Mutations in a nanobody designed against a DUF4087 domain-containing protein

The target was a DUF4087 domain-containing protein from Alphaproteobacteria.

Target sequence: MKGALLAMAVGLLAATSAGAAENRCGWYVNPTPGNWYLTDRDGDWWMRSQGGMEAEGFDNAPAFDEKQYVKLQPNGYGYGCACLSVDTDAANGNITRIYSGKILPLSRCRNDKALKKPE

Starting nanobody, numbered sequentially rather than by an antibody scheme: QVQLQESGGGLVQPGGSLRLSCAASGSISSIKFMGWYRQAPGKQREQVATILSSGSTQYADSVKGRFTISRDNAKNTVYLQMNSLKPEDTAVYYCNALILLDSGPMEFSWGQGTQVTVSS

Computed backbone of the complex, before any changes:
Amino acid sequence: MKGALLAMAVGLLAATSAGAAENRCGWYVNPTPGNWYLTDRDGDWWMRSQGGMEAEGFDNAPAFDEKQYVKLQPNGYGYGCACLSVDTDAANGNITRIYSGKILPLSRCRNDKALKKPE
Amino acid sequence: QVQLQESGGGLVQPGGSLRLSCAASGSISSIKFMGWYRQAPGKQREQVATILSSGSTQYADSVKGRFTISRDNAKNTVYLQMNSLKPEDTAVYYCNALILLDSGPMEFSWGQGTQVTVSS
């Protein structure tokens, strides 16, 4: 199932191994309360949606670093750059489980030619 | 600078359908995130549906299977098809969007709202 639905997302699958964890790096976005997603070279990956899905282990997602963060609203919603260790459901564009994550300097995403900038 | 304009609200009987539209205007490169929210009298505003630039969607559990969000990138417009409407869907519906401007910065904007009334 996982690989069969790659055609829907248009993109590279992360290299898979026994154990299934994937390292995905990109724009780590919290635009409004309860909505979290990662935009990487393969597309958008939902982590949590208000009133709906939430990845297992969402509390393992990294807190933003104020020095590596772009605010979109006065009350603090915005985005940064991150790498996350995750499981995914490519058919639905979801992160199903978050093992860990790390905030990166914004320049890592800004300089990544495979990413569309959110700015 | 960017303006969001909702339309398509109105009065409908239970079991009926409505289609809401939210058109974004301005110097827009793309809409990165679009959300539909609703607020009933005396209630907190709640999220209904979201769609990303990829077409990836999420729905509140209360509307899943009845509502469908979609987008037309050429028109900078997102839609909410609401089927099997119930009286509890009565609310003012708002859109919001995270928008990438042609100039490069992102802007978050809200619409003015459109009333949906489901009344028997």

All structures and binding effects described here were predicted by computation, and none was measured experimentally.

Candidate 1, glutamine 58 to tyrosine in CDR2, was far inferior by the score to the reference, meaning the best design so far (initially the starting nanobody). Gln58 had packed against target Trp46, Ser49 and Met53 and hydrogen-bonded to Asn94. With tyrosine, no reliable binding mode emerged, suggesting that a rigid ring could not replace the flexible amide.

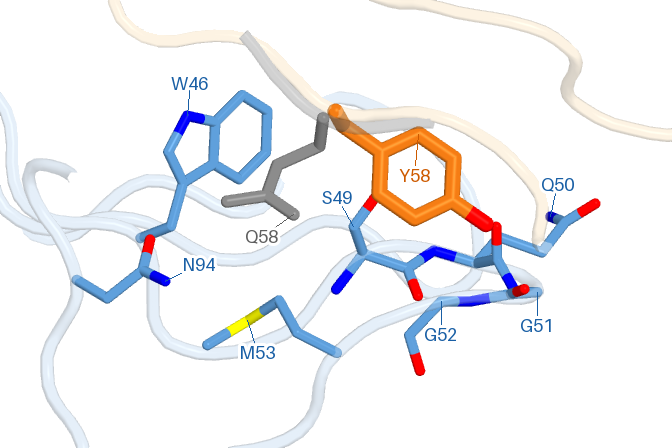
Glutamine 58 to tyrosine, overlaid on the reference pose near target Trp46, Ser49 and Asn94, with the old side chain gray, the new one orange and target residues blue. These views use one predicted model apiece and draw its polar contacts as dashes; the text goes by what most predictions agree on, which may be fewer bonds.

Mutating phenylalanine 33 to glutamate in CDR1 left the score about level, and the reference was kept. The ring had rested on target Pro31, Asn35 and Trp46, whereas glutamate packed against and hydrogen-bonded to target Tyr37. This bond, and a new one from binder Trp110 to target Gln73, may have offset the lost packing.

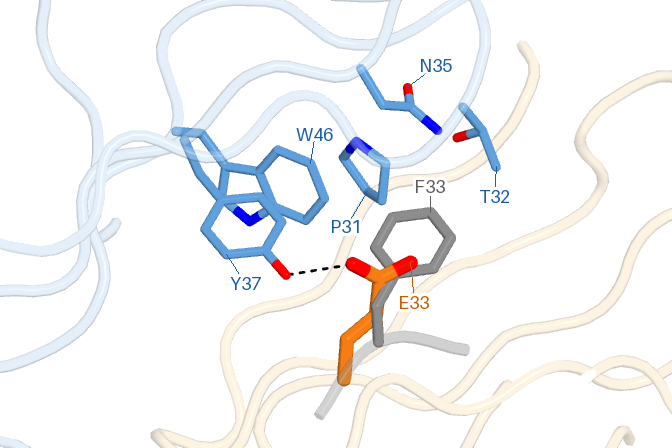
Phenylalanine 33 to glutamate, with target Pro31, Asn35, Tyr37 and Trp46.

Leucine 52 to phenylalanine in CDR2 gave a far inferior score. Leu52 had nestled against target Tyr37, Asp44 and Trp46, but the mutant could not be placed with confidence. The aromatic ring was probably too large for this site.

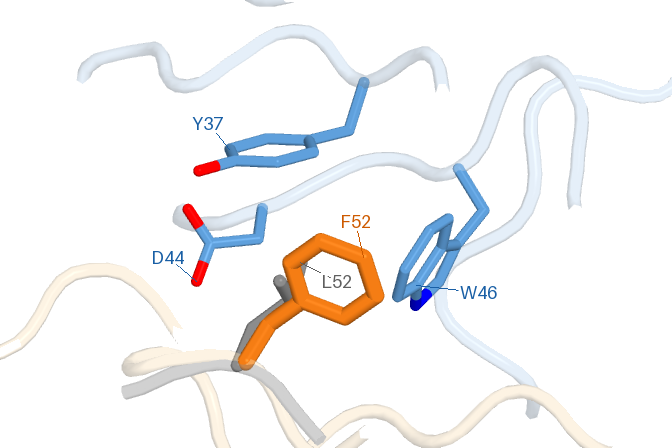
Leucine 52 to phenylalanine, overlaid on the reference pose beside target Tyr37, Asp44 and Trp46.

Candidate 4 combined phenylalanine 33 to tryptophan with serine 54 to glycine in CDR2, and it roughly tied with the reference without replacing it. Trp33 kept target Pro31 but exchanged Asn35 and Trp46 for Thr32. Gly54 only grazed target Asp44, to which serine had made side-chain and backbone hydrogen bonds. Those bonds seemed dispensable here, although tryptophan could have masked their loss.

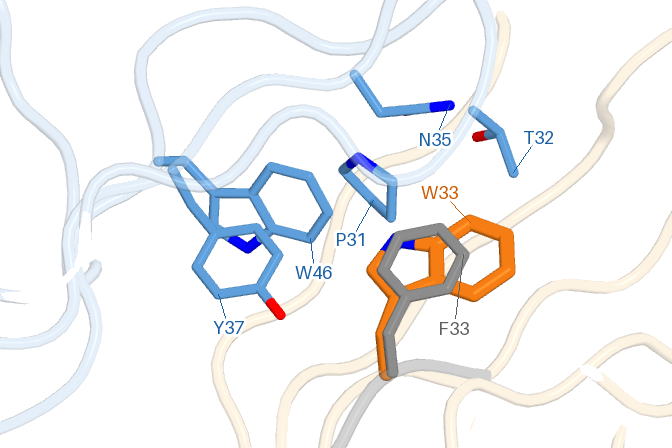
Phenylalanine 33 to tryptophan, with target Pro31, Thr32, Asn35 and Trp46.

With serine 56 to aspartate in CDR2, the design was inferior by the score. The serine's hydrogen bond to target Trp46 disappeared, leaving only marginal contact with Asp44, Trp46 and Gly93. Repulsion from target Asp44 may have added to the cost.

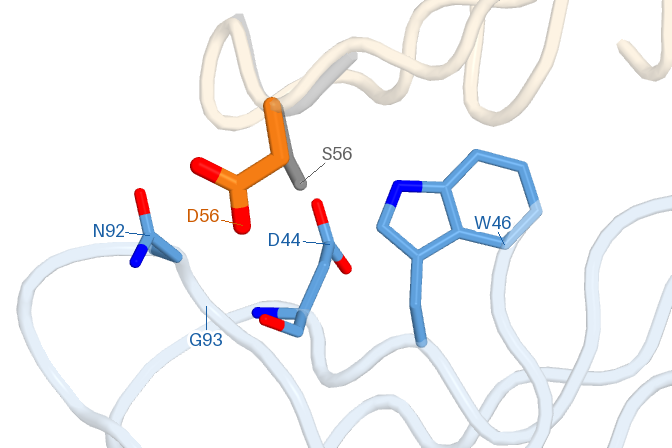
Serine 56 to aspartate, with target Asp44, Trp46 and Gly93.

Glutamine 58 to tryptophan proved far inferior by the score. No dependable pose was found, as with tyrosine. The larger indole presumably could not reproduce glutamine's fit against target Trp46, Ser49 and Met53 or its bond to Asn94.

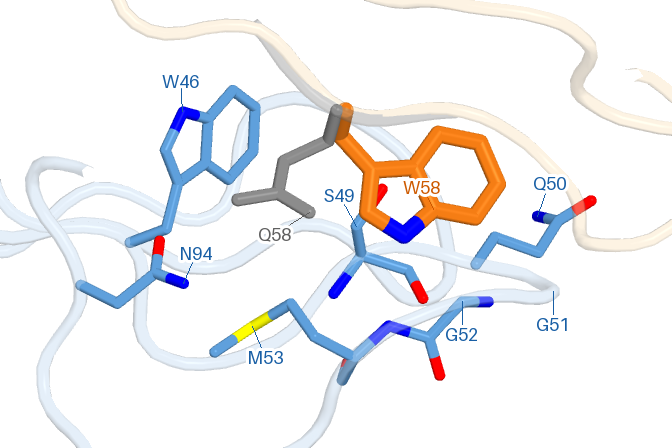
Glutamine 58 to tryptophan, overlaid on the reference pose near target Trp46, Ser49, Met53 and Asn94.

Lysine 32 to arginine in CDR1 scored on a par with the reference and was not retained. Lysine had only brushed target Tyr37, Lys116 and Lys117, while arginine packed against Lys116 and hydrogen-bonded to the Lys117 backbone. Binder Ser53 and Ser56 also gained hydrogen bonds. The added contacts did not explain the unchanged outcome.

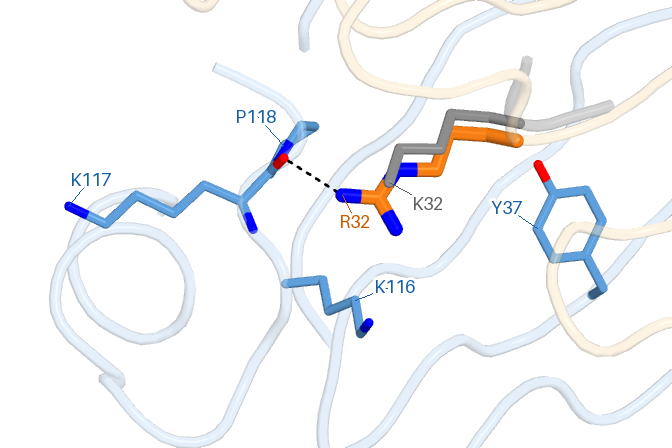
Lysine 32 to arginine, with target Tyr37, Lys116 and Lys117.

Candidate 8, serine 54 to glycine together with glycine 104 to aspartate in CDR3, was inferior by the score. Gly54 again gave up the bonds to target Asp44. Gly104 had lain at the edge of target Glu119, but aspartate found no lasting partner, and binder Leu100 and Met106 lost their packing on target Glu119 and Pro118. Charge repulsion was a plausible cause, though the aspartate was never tested alone.

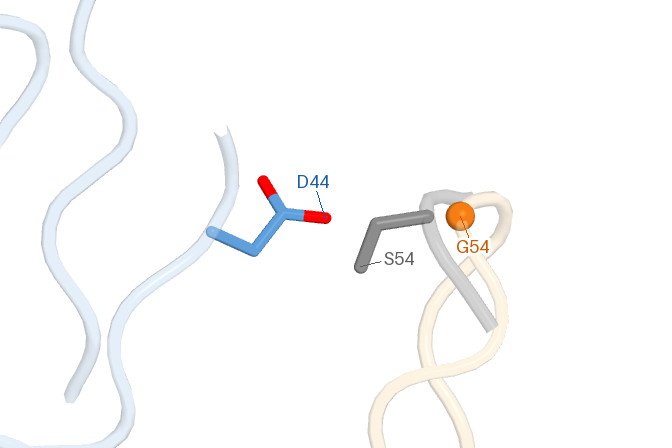
Serine 54 to glycine, with target Asp44.

The score hardly moved with methionine 106 to leucine in CDR3, so the reference stood. Methionine had packed against target Pro118, and leucine added Leu72, Tyr79 and Glu119. Binder Ser54 meanwhile lost its backbone bond to target Asp44, perhaps cancelling the gain.

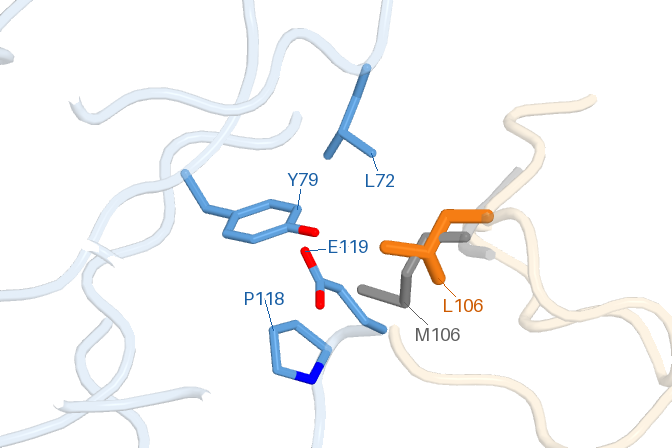
Methionine 106 to leucine, with target Leu72, Tyr79, Pro118 and Glu119.

Leucine 52 to glutamate produced a candidate far inferior by the score. Its position on the target was uncertain. A carboxylate likely suited neither the rings of target Tyr37 and Trp46, where leucine had packed, nor the negative charge of Asp44.

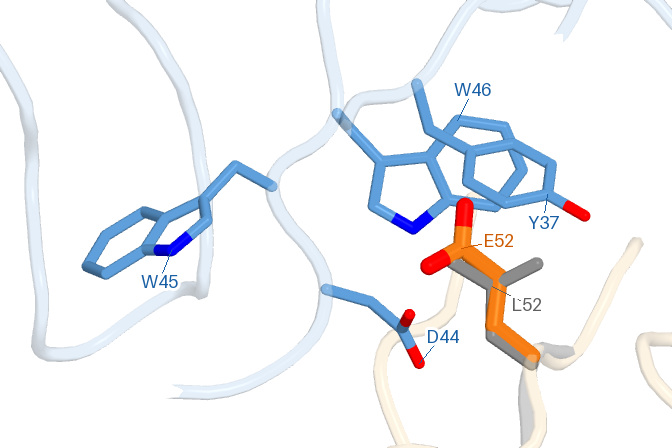
Leucine 52 to glutamate, overlaid on the reference pose beside target Tyr37, Asp44 and Trp46.

Phenylalanine 108 to asparagine in CDR3 was superior by the score and became the reference. The ring had packed against target Thr32 and Gln73. Asparagine kept the Gln73 contact and added a hydrogen bond to it, suggesting that this polar residue was better matched by another amide. Elsewhere, binder Lys32 and Asp61 gained packing on target Glu119 and Gly52, and binder Phe33 traded target Trp46 for Thr32. Binder Tyr37 lost its bond to target Thr32, and binder Ser54 its backbone bond to target Asp44.

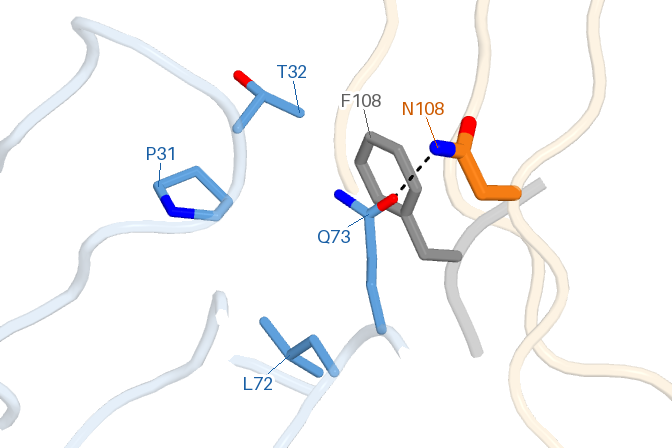
Phenylalanine 108 to asparagine, with target Thr32, Leu72 and Gln73.

On this Asn108 background, serine 56 to histidine plus glutamine 58 to valine was far inferior by the score. The original residues had hydrogen-bonded to target Trp46 and Asn94, respectively, and the double mutant had no well-defined pose. Valine cannot form glutamine's side-chain bond and histidine may have been too bulky, but their effects were not separable.

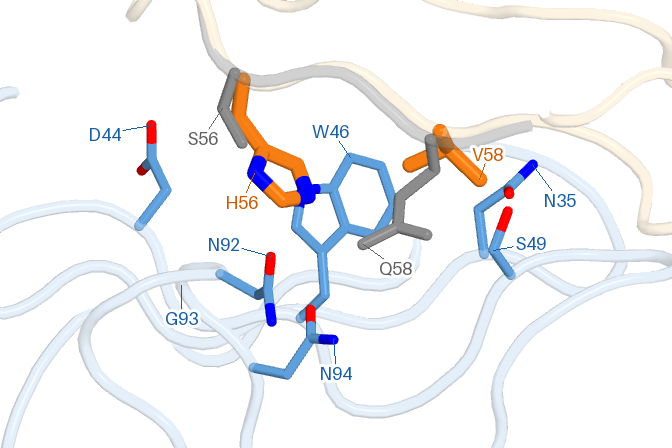
Serine 56 to histidine and glutamine 58 to valine, overlaid on the reference pose near target Trp46, Ser49 and Asn94.

Serine 54 to aspartate yielded a far inferior score. Serine had hydrogen-bonded to target Asp44, and the mutant could not be positioned reliably. Since glycine had been less damaging here, two facing carboxylates probably mattered more than the missing bond.

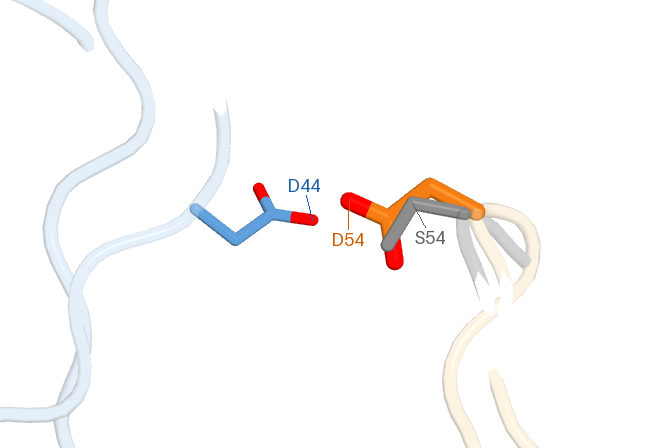
Serine 54 to aspartate, overlaid on the reference pose beside target Asp44.

Candidate 14 paired leucine 52 to threonine with threonine 57 to isoleucine, both in CDR2, and was inferior by the score. Thr52 kept leucine's partners, target Tyr37, Asp44 and Trp46, and added a hydrogen bond to Asp44. Residue 57 only skimmed target Trp46 before and after. The contacts did not account for the decline, though threonine may have filled the site less well.

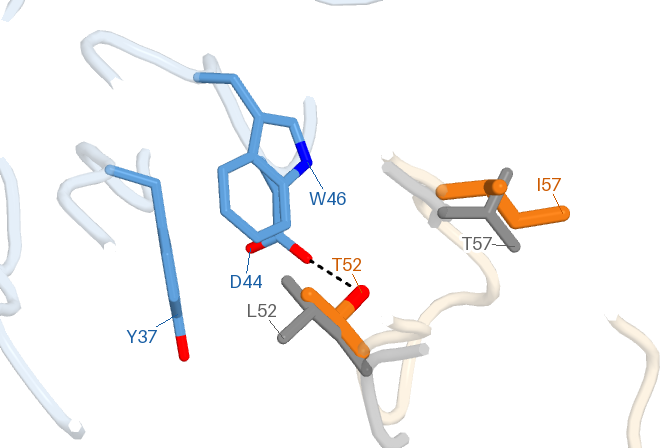
Leucine 52 to threonine and threonine 57 to isoleucine, with target Tyr37, Asp44 and Trp46.

Phenylalanine 33 to methionine with methionine 106 to tyrosine was superior by the score, and both mutations entered the reference. Met33 kept target Pro31 and Asn35 but released Thr32, while Tyr106 packed against target Leu72 and Glu119 as methionine had. Binder Lys32 moved from target Glu119 to Leu72 and bonded to the Pro118 backbone, and binder Gln58 replaced Gln47 in bonding to target Ser49. The benefit may have come from these rearrangements and could not be assigned to either mutation.

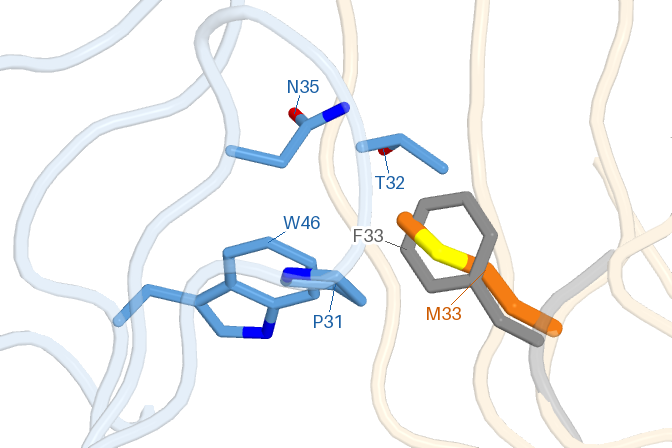
Phenylalanine 33 to methionine, with target Pro31, Thr32 and Asn35.

Tyrosine 59 to phenylalanine in CDR2 was comparable to the reference by the score and was not adopted. Both rings made only glancing contact with target Ser49 and Gly52, so the hydroxyl appeared to contribute little.

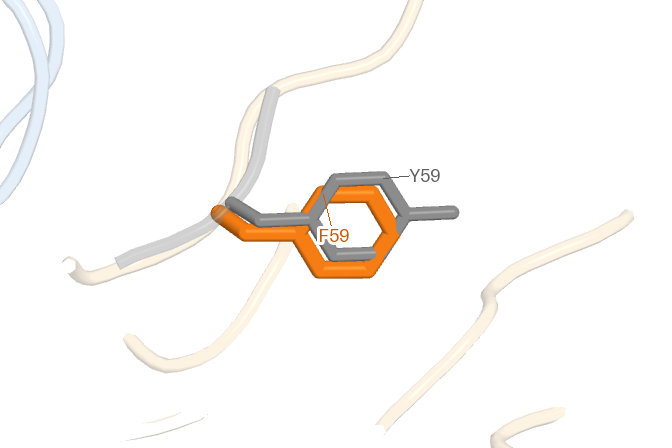
Tyrosine 59 to phenylalanine, with no target residue near enough to be drawn.

Glutamine 58 to tyrosine, combined with tyrosine 106 to lysine, was far inferior by the score. The nanobody adopted a different pose, with Tyr58 against target Thr32 and Pro33 instead of glutamine's partners Trp46, Ser49 and Asn94. Lys106 held no stable contact, losing target Leu72 and Glu119. Tyr58 had been damaging alone and may have sufficed to explain the result.

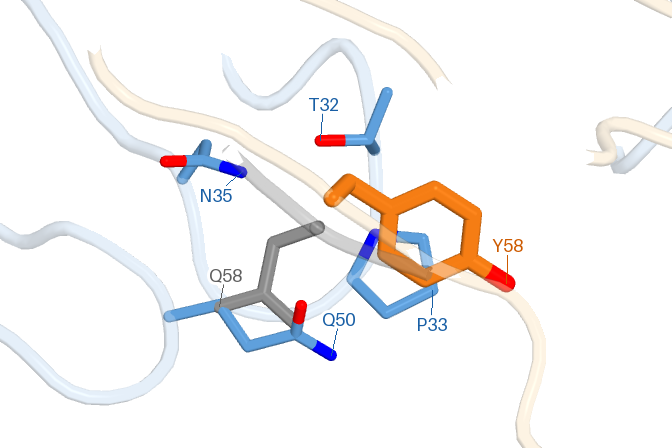
Glutamine 58 to tyrosine, with the reference binder overlaid on the new pose near target Thr32 and Pro33.

Serine 54 to aspartate, now alongside Met33 and Tyr106, was far inferior by the score. The hydrogen bond to target Asp44 again gave way to an unresolved binding mode, consistent with charge repulsion in both backgrounds.

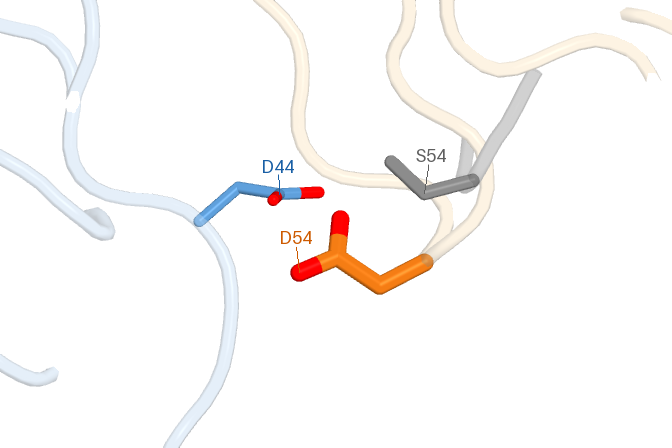
Serine 54 to aspartate, with target Asp44.

Lysine 32 to methionine gave a superior score and was carried forward. Lysine had packed against target Leu72 and bonded to the Pro118 backbone, whereas methionine packed against Leu72, Pro118 and Glu119. Binder Ser53 gained a bond to the target Glu119 backbone, while binder Tyr106 lost contact with that residue. An uncharged chain apparently suited the leucine and proline surface better than lysine or arginine.

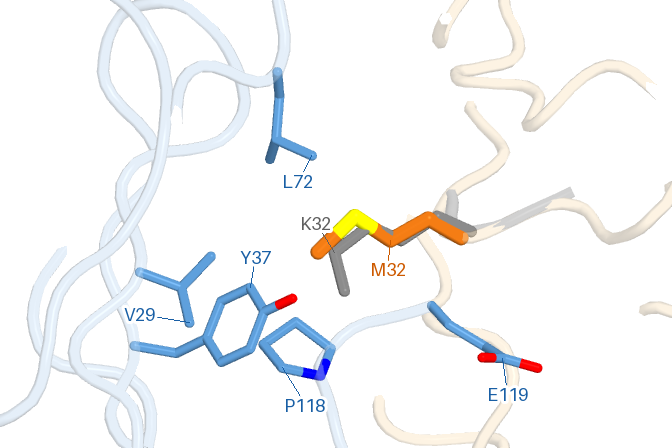
Lysine 32 to methionine, with target Leu72, Pro118 and Glu119.

This candidate, carrying Met32, Met33, Tyr106 and Asn108, was the best overall. It was far superior by the score to the starting nanobody, and its interface was predicted with confidence.

Final sequence: QVQLQESGGGLVQPGGSLRLSCAASGSISSIMMMGWYRQAPGKQREQVATILSSGSTQYADSVKGRFTISRDNAKNTVYLQMNSLKPEDTAVYYCNALILLDSGPYENSWGQGTQVTVSS

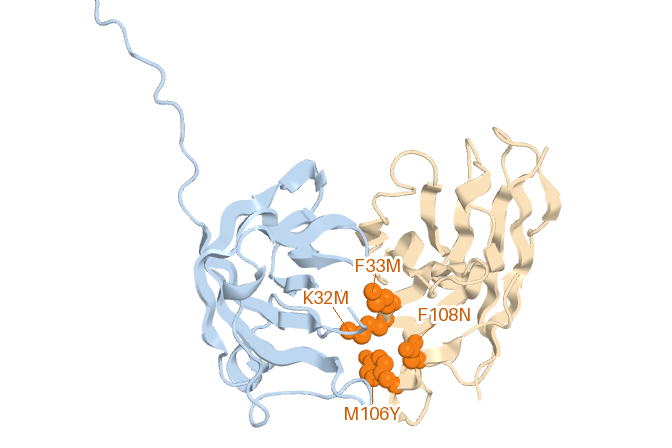
The final complex, with the target pale blue, the binder pale orange and side chains that differ from the start as orange spheres.

Taken together, the predictions favored preserving CDR2 against the target's Asp44 and Trp46 strand. That meant a medium-sized aliphatic leucine at binder position 52, small neutral serines at 54 and 56, and glutamine at 58 to bond with target Ser49 and Asn94. Binder Gln47, Thr50, Asp61 and Leu98 also contributed contacts but were not varied. Against the target's loops, the predictions favored methionine at 32 for Leu72 and Pro118, and asparagine at 108 for Gln73. Positions 33 and 106 were more tolerant, with methionine and tyrosine favored as a pair. They disfavored aromatic rings at 52 and 58, and acidic side chains at 52, 54 and 56 near target Asp44, and possibly at 104 near target Glu119.